# Side-chain substitutions in a minibinder against a heterokaryon incompatibility domain

The target was a heterokaryon incompatibility domain-containing protein from the Sordariomycetes, a class of fungi, and the sequence used may represent just one domain. Its site comprised a β-strand, neighbouring helices and flanking loops.

Target sequence: MRLLNIESGTLEEFADETLVSYAILSHRWEDDEVLFQDIAQPTAHLKKGWQKVENFCRVAQKEGFRYVWIDTCCIDKSSSAELSEAINSMYRWYQNADTCFAYLNDCSYEAVR

Starting minibinder, 94 residues: MTAKEVKEAAKKAVEKMKADPSIKNYFHAEVLADGLQQAPDDSELSDEQRLILATIMLMAGARESEVRALDLGSIELDVVEDENGNPIVIARKR

Structure prediction before any mutation:
């Protein structure tokens, strides 16, 4: 399982997800998301989706997490083998997550209430 | 709430997402809903299953009040807003 380290801003791999505490983000994909290949680039912050990633990381850090999972960042979708493995593992990754977040950036809090 | 009801609610939410052209990543909810289908209908409901159902329903456009009306067991829900007023719903296993 690949997780984003909130403090370093880098991706780290874990062979056993039961040994690490992480939060998991559920979100609707929008245009210009921060992707796996963007994380190491100095221009990642220029992507439209960067604000969503930064806001999620800030909220997760307040909850006490160092590691977060975001499908757009943590899965190399250019690899069909890695994408297939992630799809087969995703339910287990949600089961093991300590906290799940749902970012509803296309509606207001009043609309959600 | 029974495991059967969770499985049915998850399928319904996924079908709602598939019908909405603005939702580009409904297949993630399908993967989660398929995982929920593995539980026997008469099995004891876990907090992980409740959390996953709540997540799918929120992604499908359910209101926070609709999710709170479910039997969430020990799952706690909070909502915070980003700088634009967009909600971030927090579901904790505690």
């Amino acid at each position: 399982m690949r997780l984003l380290n909130i403090e370093s801003g880098t991706l780290e791999e874990f062979a056993d997800e039961t040994l690490v505490s992480y939060a998991i983000l559920s979100h609707r994909w929008e245009d210009d998301e921060v992707l796996f290949q963007d994380i190491a680039q100095p221009t990642a912050h220029l992507k439209k989706g960067w604000q969503k990633v930064e806001n999620f990381c800030r909220v997760a850090q307040k909850e006490g997490f160092r590691y977060v999972w975001i499908d757009t960042c943590c899965i190399d979708k250019s690899s069909s083998a890695e994408l297939s493995e992630a799809i087969n593992s995703m339910y287990r990754w949600y089961q093991n997550a300590d906290t799940c977040f749902a970012y509803l950036n296309d509606c207001s809090y009043e609309a959600v209430r | 709430m029974t495991a059967k009801e969770v499985k049915e609610a998850a399928k319904k939410a996924v079908e709602k997402m598939k019908a909405d052209p603005s939702i580009k990543n409904y297949f993630h909810a399908e993967v989660l809903a398929d995982g929920l289908q593995q539980a026997p209908d008469d099995s004891e409901l876990s907090d992980e299953q409740r959390l996953i159902l709540a997540t799918i329903m929120l992604m499908a456009g359910a209101r926070e009040s609709e999710v709170r009306a479910l039997d969430l067991g020990s799952i706690e829900l909070d909502v915070v807003e980003d700088e634009n007023g967009n909600p971030i719903v927090i579901a904790r296993k505690r």

All structures and binding outcomes described here were computed predictions, and none was measured in an assay. Each candidate carried one binder substitution and was compared with the incumbent, the best design up to that point.

## p.Ile88Val

Binder Ile88, in the second strand, lay against target Phe101 and Tyr103. Relative to the starting design, p.Ile88Val weakened the predicted association. Valine still reached both rings, but being one carbon shorter it probably covered them less fully.

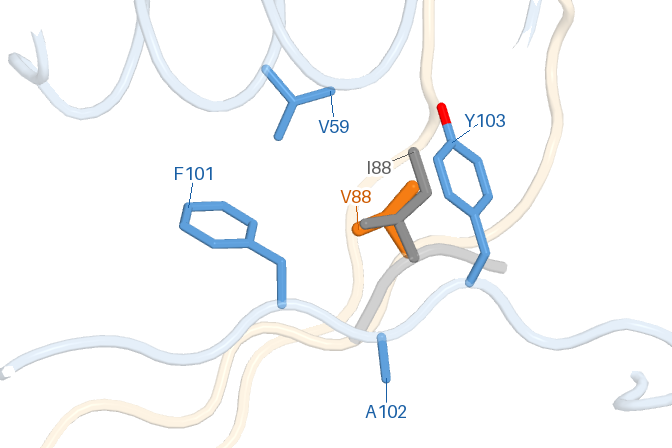
Close-up of p.Ile88Val beside target Val59, Phe101, Ala102 and Tyr103, with the old side chain gray, the new one orange and target residues blue. Each close-up shows one of several predicted models, with close polar atoms joined by dashes; the text follows the consensus of the predictions, so the two can differ.

## p.Ala91Trp

Binder Ala91, further along that strand, shared a backbone hydrogen bond with target Cys100. The p.Ala91Trp substitution was expected to weaken binding. Tryptophan kept the bond and reached target Cys100, Phe101 and Ala102, but binder Lys93 lost its backbone pairing with target Asp98. The bulky indole may have displaced the strand's end.

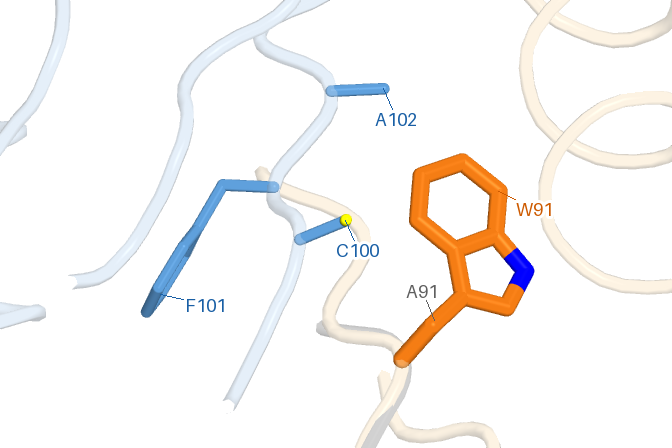
Close-up of p.Ala91Trp with target Cys100, Phe101 and Ala102.

## p.Glu48Gly

Binder Glu48, in the third helix, rested against target Gln95. When p.Glu48Gly was examined, predicted binding was enhanced, and the candidate became the incumbent. Glycine hardly contacted Gln95, but binder Gln49 gained a hydrogen bond to target Tyr91, and binder Ile52 now met Gln95. Removing a long, charged side chain may have let the helix settle more comfortably against the target.

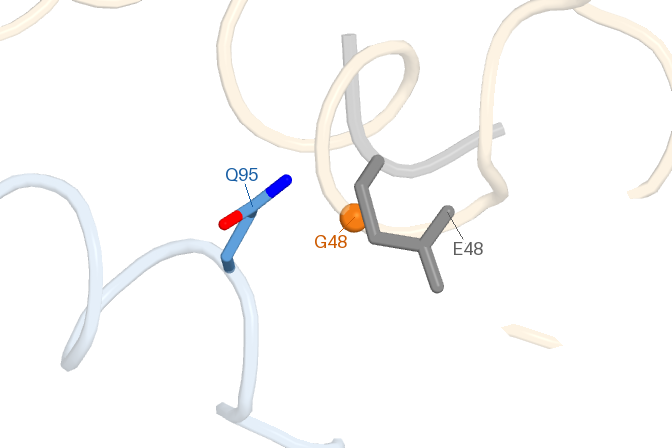
Close-up of p.Glu48Gly with target Gln95.

## p.Gln49Asn

In the new incumbent, binder Gln49 of the third helix hydrogen-bonded to target Tyr91. For the p.Gln49Asn variant, expected binding was on par with the incumbent's. The shorter amide bonded to both target Tyr91 and Gln95, so additional hydrogen bonding here seemed to bring little benefit.

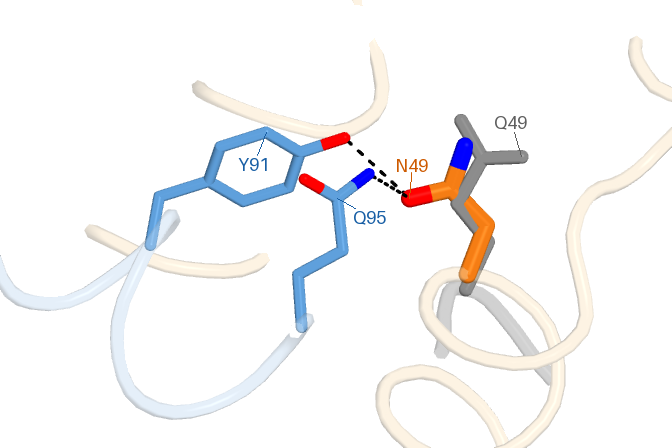
Close-up of p.Gln49Asn with target Tyr91 and Gln95.

## p.Leu32Tyr

Binder Leu32, in the second helix, nestled among target Met90, Tyr91 and Tyr94. Relative to the incumbent, p.Leu32Tyr weakened the modelled association. Tyrosine touched the same residues, but its rigid ring and polar hydroxyl probably suited this hydrophobic patch less well than leucine did.

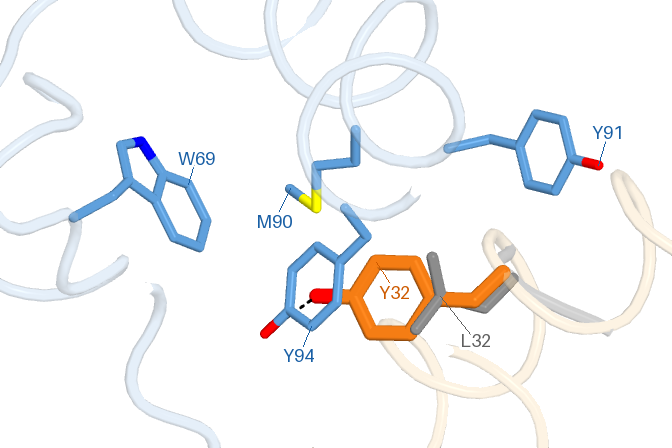
Close-up of p.Leu32Tyr with target Trp69, Met90, Tyr91 and Tyr94.

## p.Met59Pro

Binder Met59, in the third helix, contacted target Ser26, His27, Arg28 and Ala102, and its backbone hydrogen-bonded to Arg28. The p.Met59Pro substitution was predicted to weaken binding. Proline retained only the hydrogen bond, and binder Asn25 lost its bonds to the backbone of target His27 and Trp29. The small ring probably left a gap and may also have strained the helix.

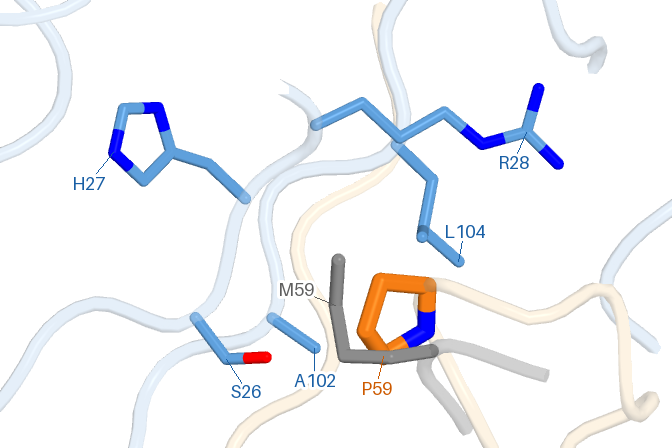
Close-up of p.Met59Pro with target Ser26, His27, Arg28, Ala102 and Leu104.

## p.Arg63Gln

Binder Arg63, in a loop, hydrogen-bonded to the backbone of target Glu110 and Ala111 and lay along Val112 and Arg113. On examination, p.Arg63Gln left predicted binding essentially unaffected. Glutamine kept the packing and bonded to the backbone of target Arg113 instead, suggesting that a neutral polar group could serve as well as a positive charge.

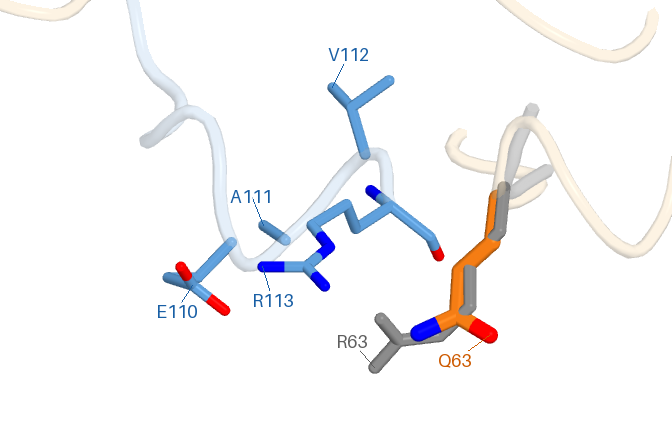
Close-up of p.Arg63Gln with target Glu110, Ala111, Val112 and Arg113.

## p.Ala91Asn

Binder Ala91 still paired through its backbone with target Cys100. For the p.Ala91Asn variant, binding was expected to be weaker than the incumbent's. Asparagine preserved the pairing but added no side-chain contact. An amide is costly to shield from water without a partner, and asparagine is also a poor strand former, so either property might have contributed.

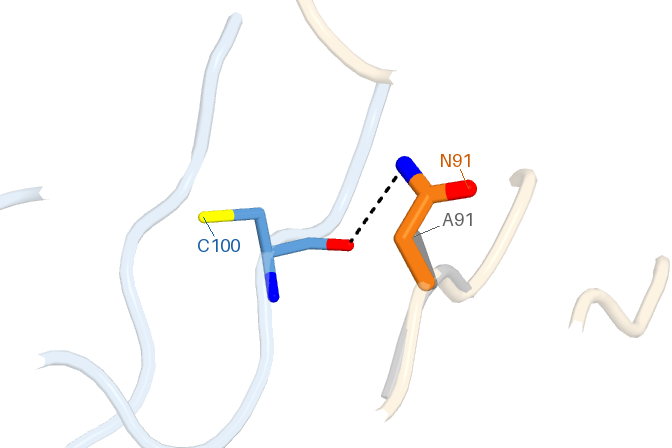
Close-up of p.Ala91Asn with target Cys100.

## p.Gln49Pro

The incumbent retained the hydrogen bond from binder Gln49 to target Tyr91. By comparison, p.Gln49Pro did not appreciably alter the predicted association. Proline only grazed target Tyr91 and Gln95, implying that the bond was dispensable. Its position early in the helix may explain why the ring was tolerated.

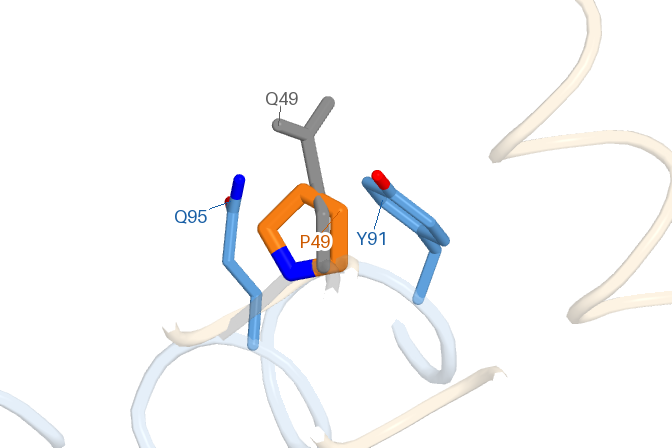
Close-up of p.Gln49Pro with target Tyr91 and Gln95.

## p.Met59Phe

Binder Met59 spanned target Ser26, His27, Arg28 and Ala102. The p.Met59Phe substitution was expected to leave binding much as it was. Phenylalanine lost Ala102 but kept the other contacts, including its backbone bond to target Arg28. Taken with the proline result, this suggested that the position needed a large nonpolar side chain, whose exact shape mattered less.

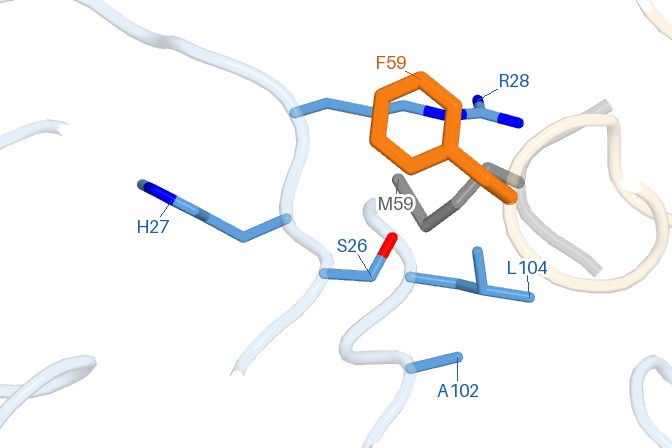
Close-up of p.Met59Phe with target Ser26, His27, Arg28, Ala102 and Leu104.

## p.Ile23Phe

Binder Ile23, in the loop before the second helix, leaned on target Arg28. When p.Ile23Phe was examined, modelled binding was about the same. Phenylalanine also lay against Arg28, while binder Met59 lost its contacts with that residue. Aromatic rings can stack favorably with arginine, but no net gain was apparent.

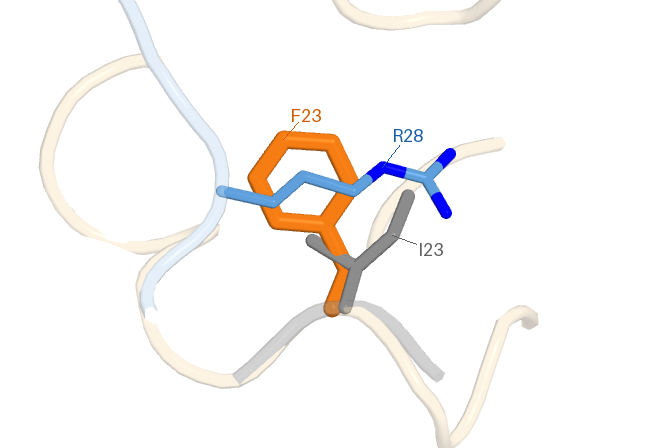
Close-up of p.Ile23Phe with target Arg28.

## p.Phe27Leu

Binder Phe27, in the second helix, contacted target Trp29. For the p.Phe27Leu variant, predicted binding was comparable to the incumbent's. Leucine made no persistent contact with the target, so the aromatic pairing probably contributed little, unless small rearrangements elsewhere compensated for it.

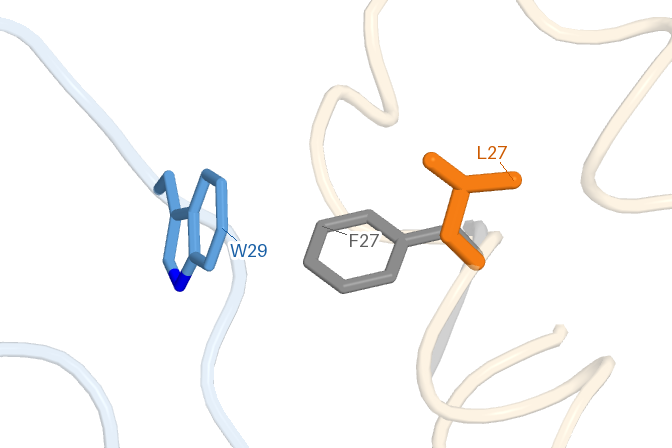
Close-up of p.Phe27Leu with target Trp29.

## p.Arg92Ala

Binder Arg92, near the end of the second strand, formed a salt bridge with target Glu63 and touched Thr99. Relative to the incumbent, p.Arg92Ala weakened the computed association. Alanine still met Thr99 but could not reach or neutralize the carboxylate. Loss of the salt bridge was the likeliest cause, although several distant contacts also shifted.

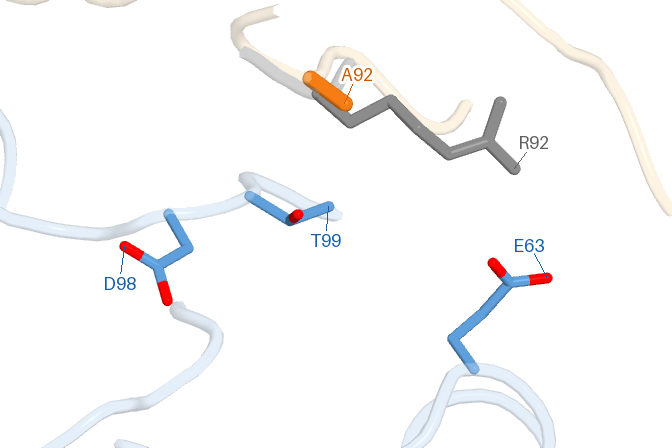
Close-up of p.Arg92Ala with target Glu63, Asp98 and Thr99.

## p.Gly85Asn

Binder Gly85, at the start of the second strand, only brushed target Cys107, Ser108 and Tyr109. The p.Gly85Asn substitution was expected to leave binding largely unchanged. Asparagine found no lasting partner, and nearby binder Glu83 lost its bonds to target Gln51 and Asn55, while binder Asp82 gained one to Asn55. These polar contacts appeared to be exchangeable.

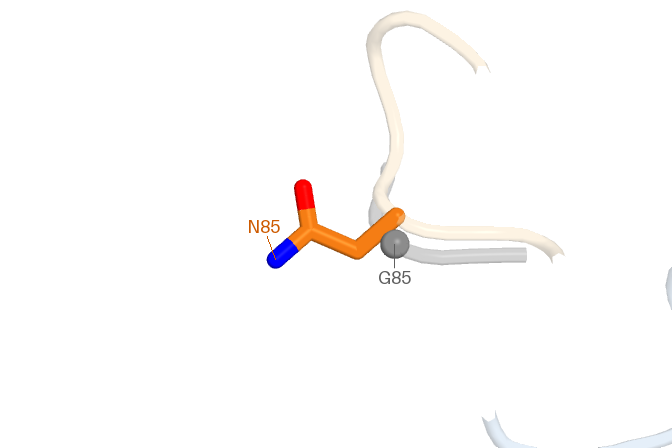
Close-up of p.Gly85Asn, with no target residue near enough to be drawn.

## p.Leu36Trp

Binder Leu36, in the second helix, sat against target Tyr91. On examination, p.Leu36Trp diminished predicted binding. Tryptophan kept that contact, and binder Phe27 and Val31 even gained contacts with the same target helix. The contacts therefore did not explain the result, though the indole may have fitted awkwardly.

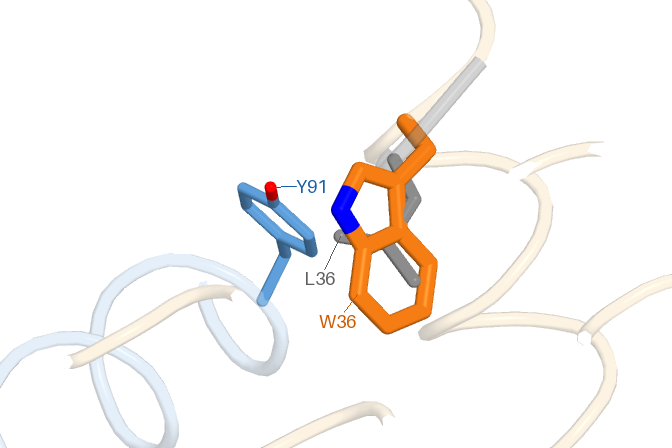
Close-up of p.Leu36Trp with target Tyr91.

## p.Ala91Ile

Binder Ala91 engaged target Cys100 through its backbone alone. For the p.Ala91Ile variant, expected binding was stronger than the incumbent's, and this candidate was carried forward. Isoleucine kept the backbone bond and added side-chain packing against Cys100, while binder Leu51 gained contact with target Thr99. Nonpolar, β-branched and well suited to strands, isoleucine plausibly filled the space without tryptophan's bulk or asparagine's polarity.

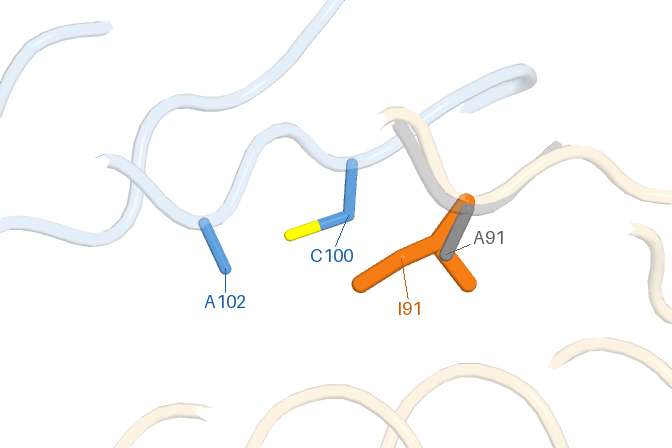
Close-up of p.Ala91Ile with target Cys100 and Ala102.

## p.Asn86His

In the incumbent, now bearing p.Glu48Gly + p.Ala91Ile, binder Asn86 of the second strand touched target Asn105 and hydrogen-bonded to the backbone of Cys107. Introducing p.Asn86His did not noticeably alter the predicted association. Histidine kept Asn105 and exchanged the Cys107 bond for hydrogen bonding and packing with target Tyr103, apparently an even trade.

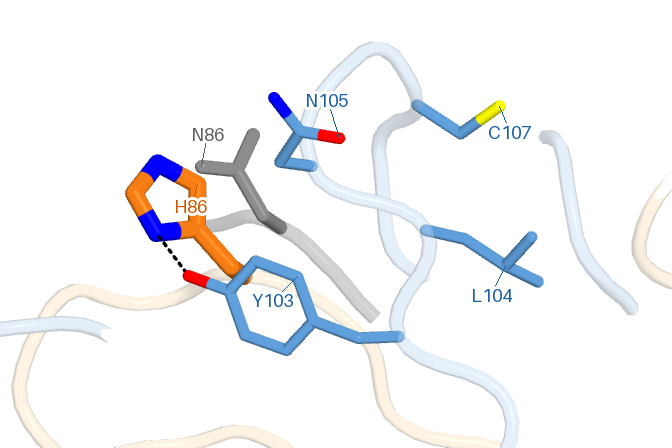
Close-up of p.Asn86His with target Tyr103, Leu104, Asn105 and Cys107.

## p.Gln49Thr

Binder Gln49 continued to hydrogen-bond to target Tyr91. The p.Gln49Thr substitution was predicted to leave binding about as it was. Threonine scarcely reached target Tyr91 or Gln95. Together with the asparagine and proline variants, this suggested that the position depended little on polar contact with the target.

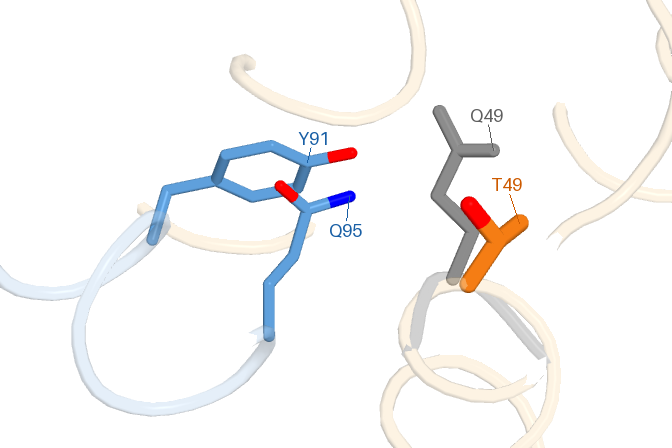
Close-up of p.Gln49Thr with target Tyr91 and Gln95.

## The design carrying p.Glu48Gly + p.Ala91Ile

The best design overall carried p.Glu48Gly + p.Ala91Ile. Its predicted binding was far better than the starting design's, and its interface was modelled with confidence.

Final sequence: MTAKEVKEAAKKAVEKMKADPSIKNYFHAEVLADGLQQAPDDSELSDGQRLILATIMLMAGARESEVRALDLGSIELDVVEDENGNPIVIIRKR

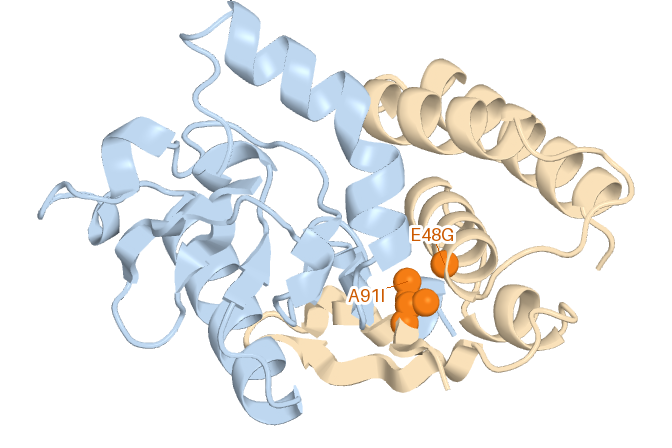
The whole final complex, with the target pale blue, the binder pale orange and side chains differing from the start shown as orange spheres.

## What the predictions favored at this site

The predictions favored a binder strand paired with the target's, with the backbone of binder Pro87, Val89 and Ile91 bonded to target Leu104, Ala102 and Cys100, respectively. Along it, they preferred isoleucine to valine at position 88, over target Phe101 and Tyr103, and arginine to alanine at 92, opposite target Glu63. Position 91 did best with a medium-sized, branched hydrophobic residue, whereas tryptophan and asparagine both fared worse than alanine.

Against the target helix bearing Met90, Tyr91 and Tyr94, the predictions favored leucine at binder positions 32 and 36 over the larger aromatics tried, and glycine over glutamate at 48. Binder position 59 called for a large nonpolar side chain, methionine or phenylalanine, against target Ser26 to Arg28. Binder His28 and Ile52 also contacted the target in both the starting and final models but were never varied.

Binder positions 23, 27, 49, 63, 85 and 86 tolerated the substitutions tried without predicted gain. The changes to avoid, on these predictions, were oversized rings in the hydrophobic contacts, proline at 59, an unpartnered amide at 91, and shortening of the side chains at 88 and 92.